# Substitutions in a minibinder against a response regulator receiver

The target is a response regulator receiver from Pelagibacterium.

Target sequence: MLQRKDAPLILVVEDEPLVRLDITLAMVDAGFSVIEVPDAEQAIELLETRGSIGLVFTDVELAGELNGFDLARTVKERWPHIPVLVTSGRAAPRADIADSFIPKPYDPNAVISQARALAA

Starting binder: MSDEEKYPFYIELFFTALEAFRELYERRAREAGGWSEELIEDFMRKLERAYAVFERHMEKIKARMQ

Here is the predicted structure of the unmutated complex.
Amino acid sequence: MLQRKDAPLILVVEDEPLVRLDITLAMVDAGFSVIEVPDAEQAIELLETRGSIGLVFTDVELAGELNGFDLARTVKERWPHIPVLVTSGRAAPRADIADSFIPKPYDPNAVISQARALAA
Amino acid sequence: MSDEEKYPFYIELFFTALEAFRELYERRAREAGGWSEELIEDFMRKLERAYAVFERHMEKIKARMQ
Repeated sequence: MLQRKDAPLILVVEDEPLVRLDITLAMVDAGFSVIEVPDAEQAIELLETRGSIGLVFTDVELAGELNGFDLARTVKERWPHIPVLVTSGRAAPRADIADSFIPKPYDPNAVISQARALAA
Repeated sequence: MSDEEKYPFYIELFFTALEAFRELYERRAREAGGWSEELIEDFMRKLERAYAVFERHMEKIKARMQ
């Protein structure tokens, strides 16, 4: 069981395993617990079955039928208490979809700082 | 998790990611009818980048333990 001393559990959504590794290592080094999924469909399934996820960090450009904006909208609709942080090398999201946006390339420390602020 | 406890955990994460990476690229090659030169170059580039990332994180832990 996760204790309050641990940082919130972050769901990382990224379809490239080695890209996923980079941010996961950074988050673990910063003291977060992390669950990784490769696409939005698996992220939604996990959110439906697990009650301790404190933040979703997702790439917009995902494999599968749903992209990261679709995921962010779904989370806002079904789990409005869970903040969503979105990253992309392309367009910023509409303000009403994601709680924060980080353009690529990003500094992992900036992602971690935003995750701490949003999950508090 | 102490810095010393992070070494084996990071090693496990790295090998887990490498297995998923291998599986992804084997599937891409099958769907493309084989390993093209472009696919091989992309595979090698991503692998090299991943090693550099892993090494950087391990060196940060090593530096903090000194």

Every structure and binding outcome here comes from computation, not from experiment.

## I61V

What happens when Ile61, in the binder's second helix, shrinks to valine? Predicted affinity is essentially unchanged, and the starting design remains the running best. Neither side chain keeps a contact with the target, which probably explains the indifference.

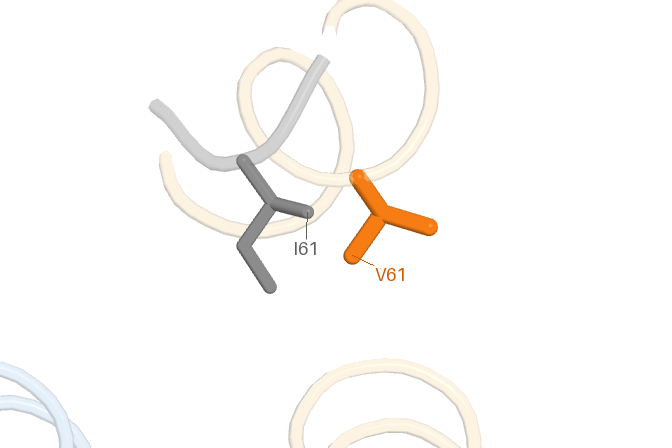
I61V, with the old binder laid onto the new pose and no target residue near enough to draw; close-ups show old side chains in gray, new ones in orange and target residues in blue. Throughout, dashed lines are the polar contacts of just the one model drawn; the text goes by what most predictions agree on, which may be fewer bonds.

## A17R

How does arginine fare in place of Ala17, in the binder's first helix? It scores about level with the running best, so alanine stays. Ala17 rests against target Leu21, whereas Arg17 lies against target Pro17 and forms a salt bridge with Glu36. It also approaches the target's Arg20, and that repulsion may cancel the gain.

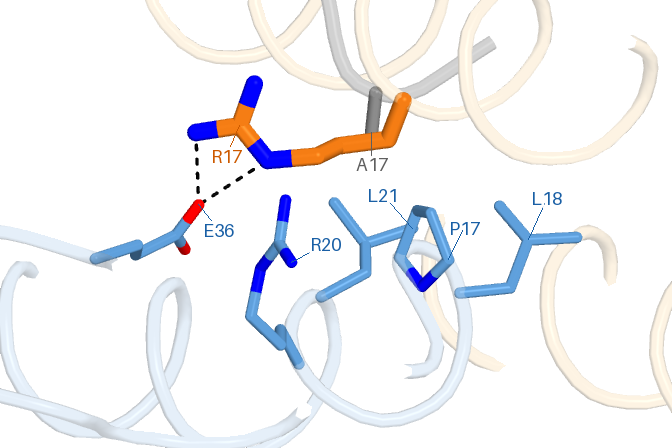
A17R beside target Pro17, Leu18, Arg20, Leu21 and Glu36.

## A20E

What does glutamate do in place of the binder's Ala20, one turn further along? Predicted affinity increases, and A20E enters the running best. Glu20 keeps alanine's contact with target Pro17 and adds a salt bridge to target Arg20. Pairing with that positive charge is the likely source of the gain.

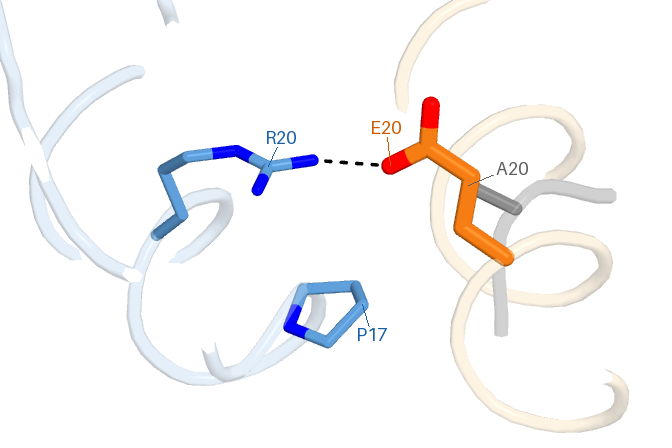
A20E with target Pro17 and Arg20.

## E20F and R64Y

What if the binder's Glu20 and second-helix Arg64 both become aromatic? The design scores far below the running best and is dropped. Phenylalanine and tyrosine cannot form the old salt bridges to target Arg20 and Asp29. However, the complex cannot be modelled reliably, so the new contacts are unknown, and neither substitution can be blamed alone.

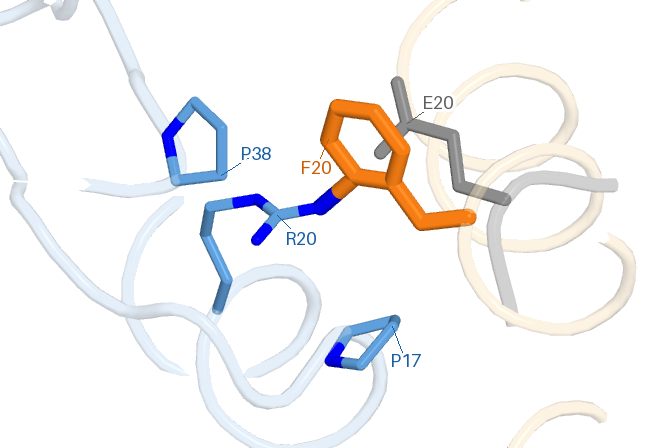
E20F with target Pro17, Arg20 and Pro38.

## F21Q and R49K

How does the binder respond to glutamine at first-helix Phe21 and lysine at second-helix Arg49? The pair scores above the running best, and both are carried forward. Phe21 lay against target Pro17 and Leu18. Gln21 still touches Leu18, and it hydrogen-bonds to that residue's backbone and to target Glu16, which binder Tyr25 now also engages. Lys49 gives up arginine's salt bridge to target Asp22. The new hydrogen bonds are a plausible cause, though this step does not separate the substitutions.

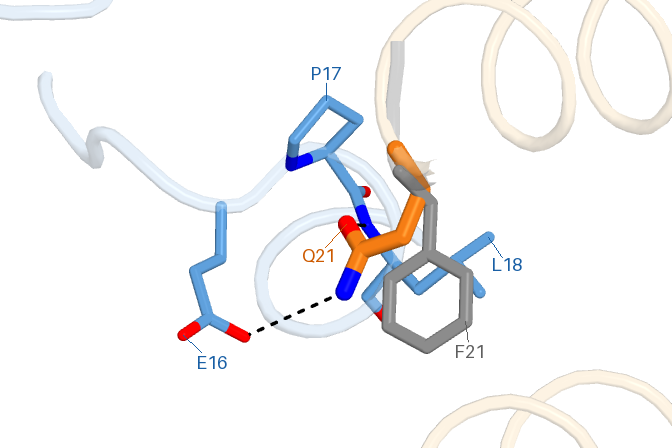
F21Q near target Glu16, Pro17 and Leu18.

## K6M and R64N

What follows from removing the charges of Lys6 and Arg64, near the binder's two ends? Predicted affinity decreases, and neither substitution is kept. Both old residues formed salt bridges with target Asp29, and Lys6 also hydrogen-bonded to its backbone. Met6 only grazes target Val28, while Asn64 makes no lasting contact. The combined losses around Asp29 may account for the decline.

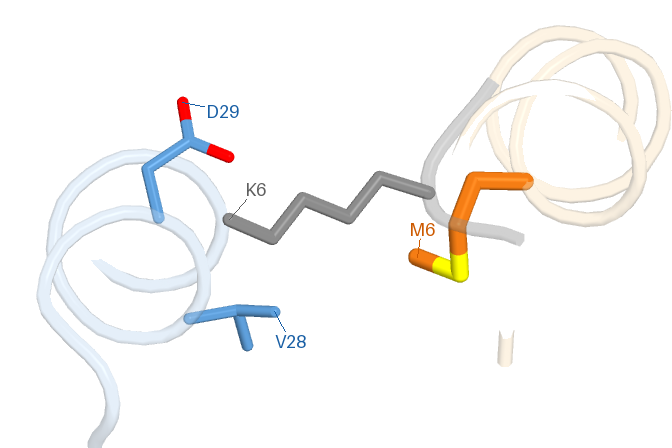
K6M with target Val28 and Asp29.

## Q21W

How does tryptophan compare with the binder's Gln21? Predicted affinity decreases sharply, so glutamine stays. Trp21 sits against target Pro17 and Leu18, as phenylalanine did, without glutamine's hydrogen bonds. Binder Tyr25 also lets go of target Glu16, and binder Arg28 of target Asp15. Polar bonding appears to matter more here than a large hydrophobic surface.

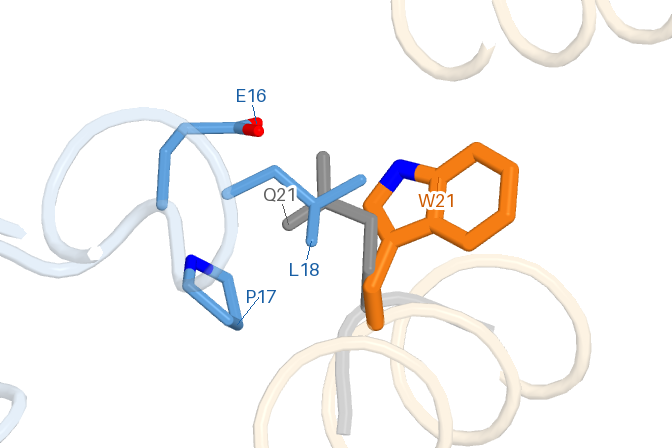
Q21W beside target Glu16, Pro17 and Leu18.

## K6Y and V53A

What comes of tyrosine at the binder's Lys6 together with alanine at second-helix Val53? The result scores below the running best and is set aside. Tyr6 finds no steady partner to replace lysine's bonds to target Asp29, and Ala53 only brushes target Asp22, against which valine rested. Either loss could be responsible.

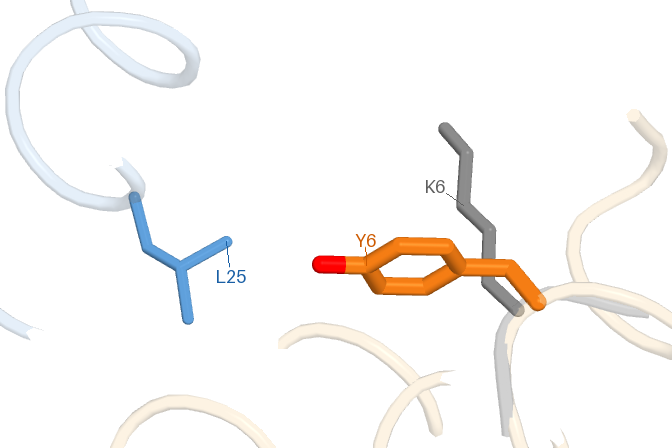
K6Y with target Leu25, the old binder superimposed on the new pose.

## Y10L

What happens when leucine replaces Tyr10 in the binder's first helix? Predicted affinity decreases, and tyrosine is retained. Tyr10 lies against target Leu25 and Val28 and hydrogen-bonds to the backbone of Leu25 and Asp29. Leucine keeps only the nonpolar contact with Leu25, and binder Lys6 loses its hold on Asp29. Tyrosine's reach and hydroxyl group probably help secure this end of the interface.

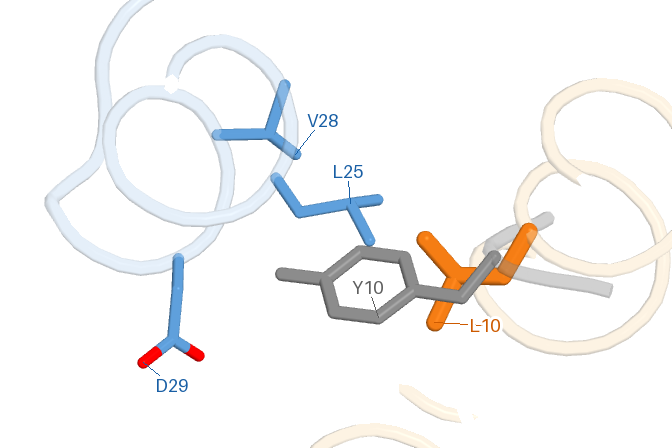
Y10L near target Leu25, Val28 and Asp29.

## V53R

How does arginine do in place of the binder's Val53? It scores above the running best and is adopted. Like valine, Arg53 rests against target Asp22, where a positive charge should be welcome, although no salt bridge from it appears in this model. Binder Phe54 gains contact with target Leu25 and binder His57 bonds to the Asp22 backbone, while binder Arg56 loses its bridge to Asp22. The benefit may therefore come partly through neighbours.

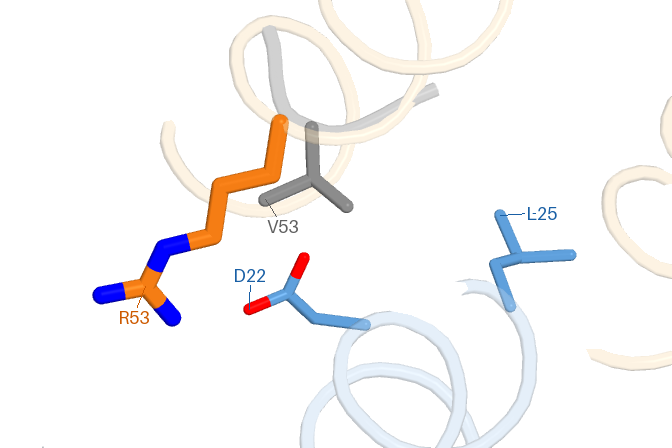
V53R with target Asp22 and Leu25.

## Q21D

What does aspartate do at the binder's Gln21? Predicted affinity decreases, leaving the running best as it is. Asp21 touches target Pro17 and Leu18 but lacks the hydrogen bond to the Leu18 backbone. Polarity alone seems insufficient: aspartate is shorter than glutamine and brings a negative charge to an acidic part of the target.

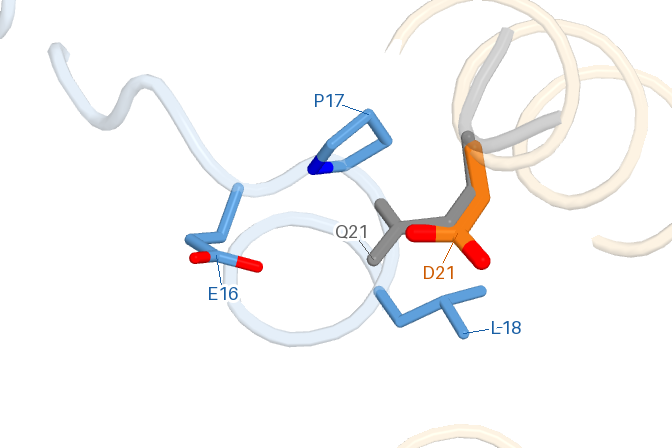
Q21D alongside target Glu16, Pro17 and Leu18.

## L24D

What about aspartate at Leu24, in the binder's first helix? This design scores below the running best, so leucine stays. Leu24 lay against target Glu16, whereas Asp24 sets a negative charge beside it. Repulsion is the likely problem, and the links from binder Tyr25 to target Glu16 and from binder Arg28 to target Asp15 also disappear.

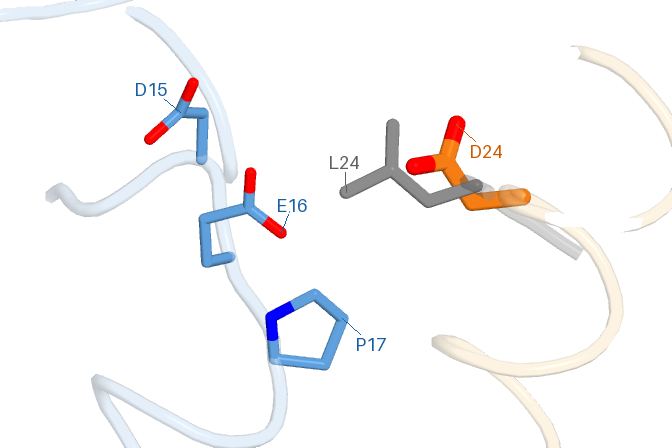
L24D with target Asp15, Glu16 and Pro17.

## Q21R and L24N

How does the binder fare with arginine at Gln21 and asparagine at Leu24? Predicted affinity decreases steeply, and both are discarded. Arg21 forms a salt bridge with target Glu16 and still touches Leu18, but the backbone hydrogen bond is gone. Asn24 loses leucine's contact with Glu16 and only skims target Asp15 and Pro17. Binder Tyr25 loses its bond to Glu16 too. The new charge pair apparently cannot make up for these losses.

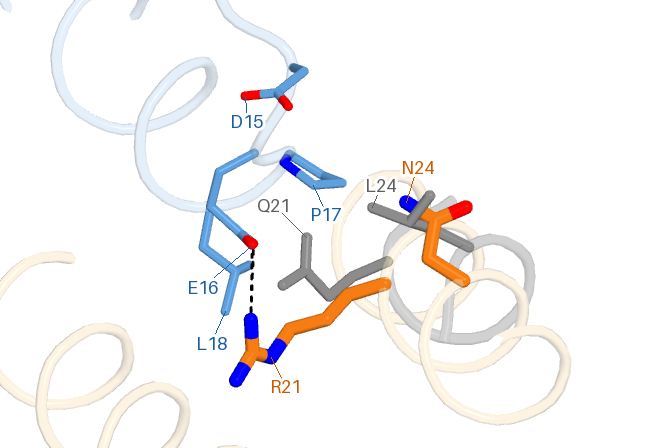
Q21R and L24N near target Asp15, Glu16, Pro17 and Leu18.

## R64M

What happens when the binder's Arg64 alone becomes methionine? Predicted affinity holds about steady, and the running best keeps arginine. Met64 has no stable target contact, so the salt bridge from position 64 to target Asp29 looks dispensable. This suggests, without proving, that the earlier pairs involving Arg64 suffered mainly from their other substitution.

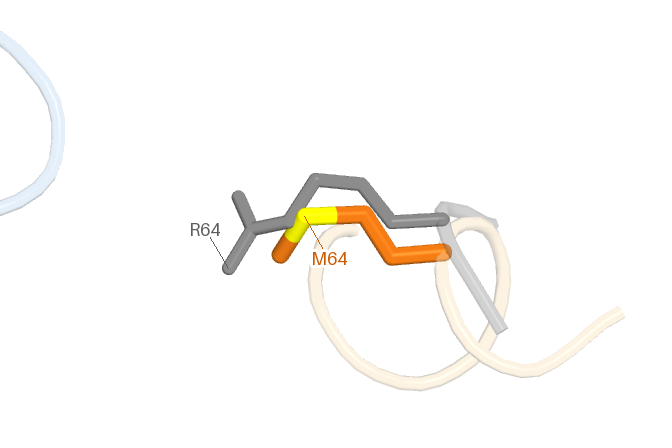
R64M, with the old binder overlaid on the new pose and no target residue close enough to show.

## H57F

How does phenylalanine compare with His57 in the binder's second helix? Predicted affinity increases, and H57F joins the running best. Histidine hydrogen-bonded to target Asp22 and touched Leu25 and Ala26. Phe57 instead lies across target Leu25, Val28 and Asp29, a largely nonpolar patch that plausibly suits its ring. Elsewhere, binder Leu13 gains contact with target Leu21, while binder Lys6 loses its salt bridge to Asp29.

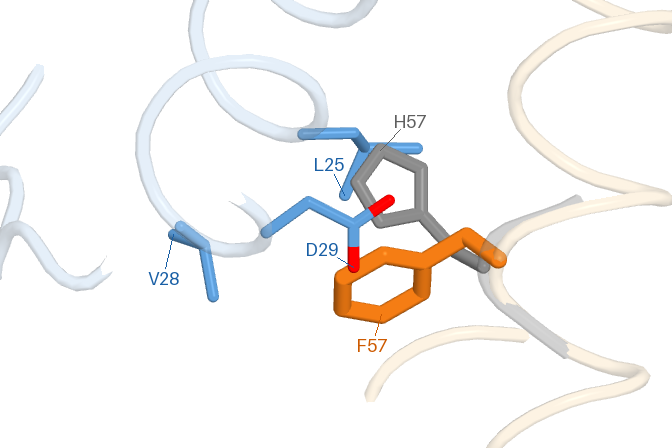
H57F with target Leu25, Val28 and Asp29, the old binder laid onto the new pose.

## K46S

What follows when Lys46, in the binder's second helix, is shortened to serine? The design scores far below the running best, and lysine stays. Lys46 runs along target Glu16 and Val19 and forms a salt bridge with Glu16. Serine scarcely reaches target Glu16 and Leu18, and binder Tyr25 loses its hydrogen bond to Glu16. Both length and charge probably count here.

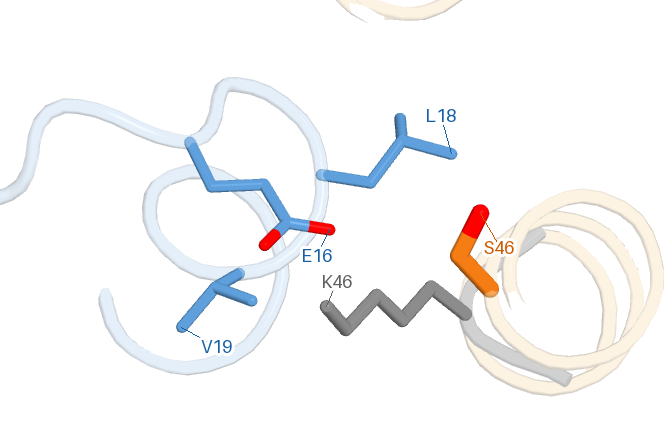
K46S beside target Glu16, Leu18 and Val19.

## Q21Y and F57H

What if the binder's Gln21 becomes tyrosine while Phe57 returns to histidine? Predicted affinity decreases, so neither is kept. Tyr21 touches target Pro17 and Leu18 without glutamine's hydrogen bonds. His57 regains its bonds to target Asp22 but leaves Val28 and Asp29. Earlier steps suggest that both substitutions could contribute.

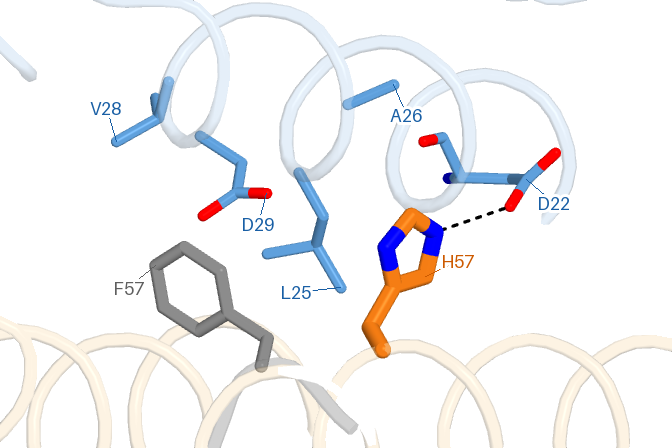
F57H with target Asp22, Leu25, Ala26, Val28 and Asp29.

## The design with A20E, F21Q, R49K, V53R and H57F

The overall best design carries these five substitutions. It scores far above the starting binder, and its interface is predicted with confidence.

Final binder: MSDEEKYPFYIELFFTALEEQRELYERRAREAGGWSEELIEDFMRKLEKAYARFERFMEKIKARMQ

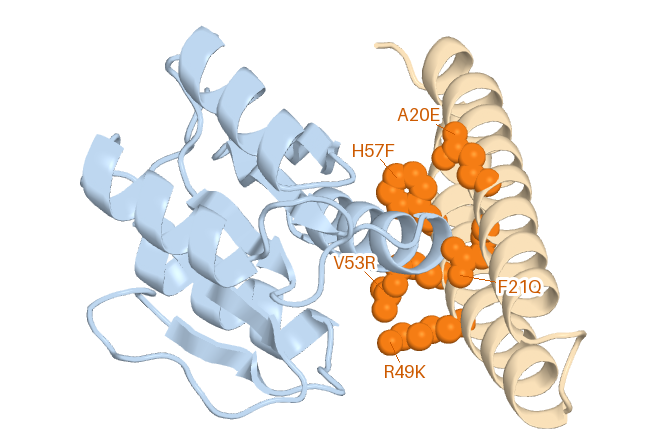
The whole final complex, with the target in pale blue, the binder in pale orange and the side chains that differ from the start as orange spheres.

## What this target wants from a binder

Around target Glu16, Pro17 and Leu18, the predictions favor well-placed polar groups backed by nonpolar contact. Binder position 21 does best with glutamine, the only residue tried there that hydrogen-bonds to the Leu18 backbone. The long, positive Lys46 and the hydrophobic Leu24 of the binder meet Glu16, joined by Tyr25 and Arg28. Glutamate at binder position 20 pairs with target Arg20.

Along the target's helix, the predictions favor hydrophobic cover. Binder Leu13, Phe14 and Ala17 meet target Leu21, while the binder's aromatic Tyr10, Phe54 and Phe57 gather on target Leu25. Arginine is favored at binder position 53, and in the final model both it and Lys49 form salt bridges with target Asp22.

The predictions argue against aromatic or charged residues at binder position 21, an acid at 24, a short side chain at 46 and leucine at 10. Binder positions 61 and 64 appear tolerant, with little predicted effect from the single substitutions tried there.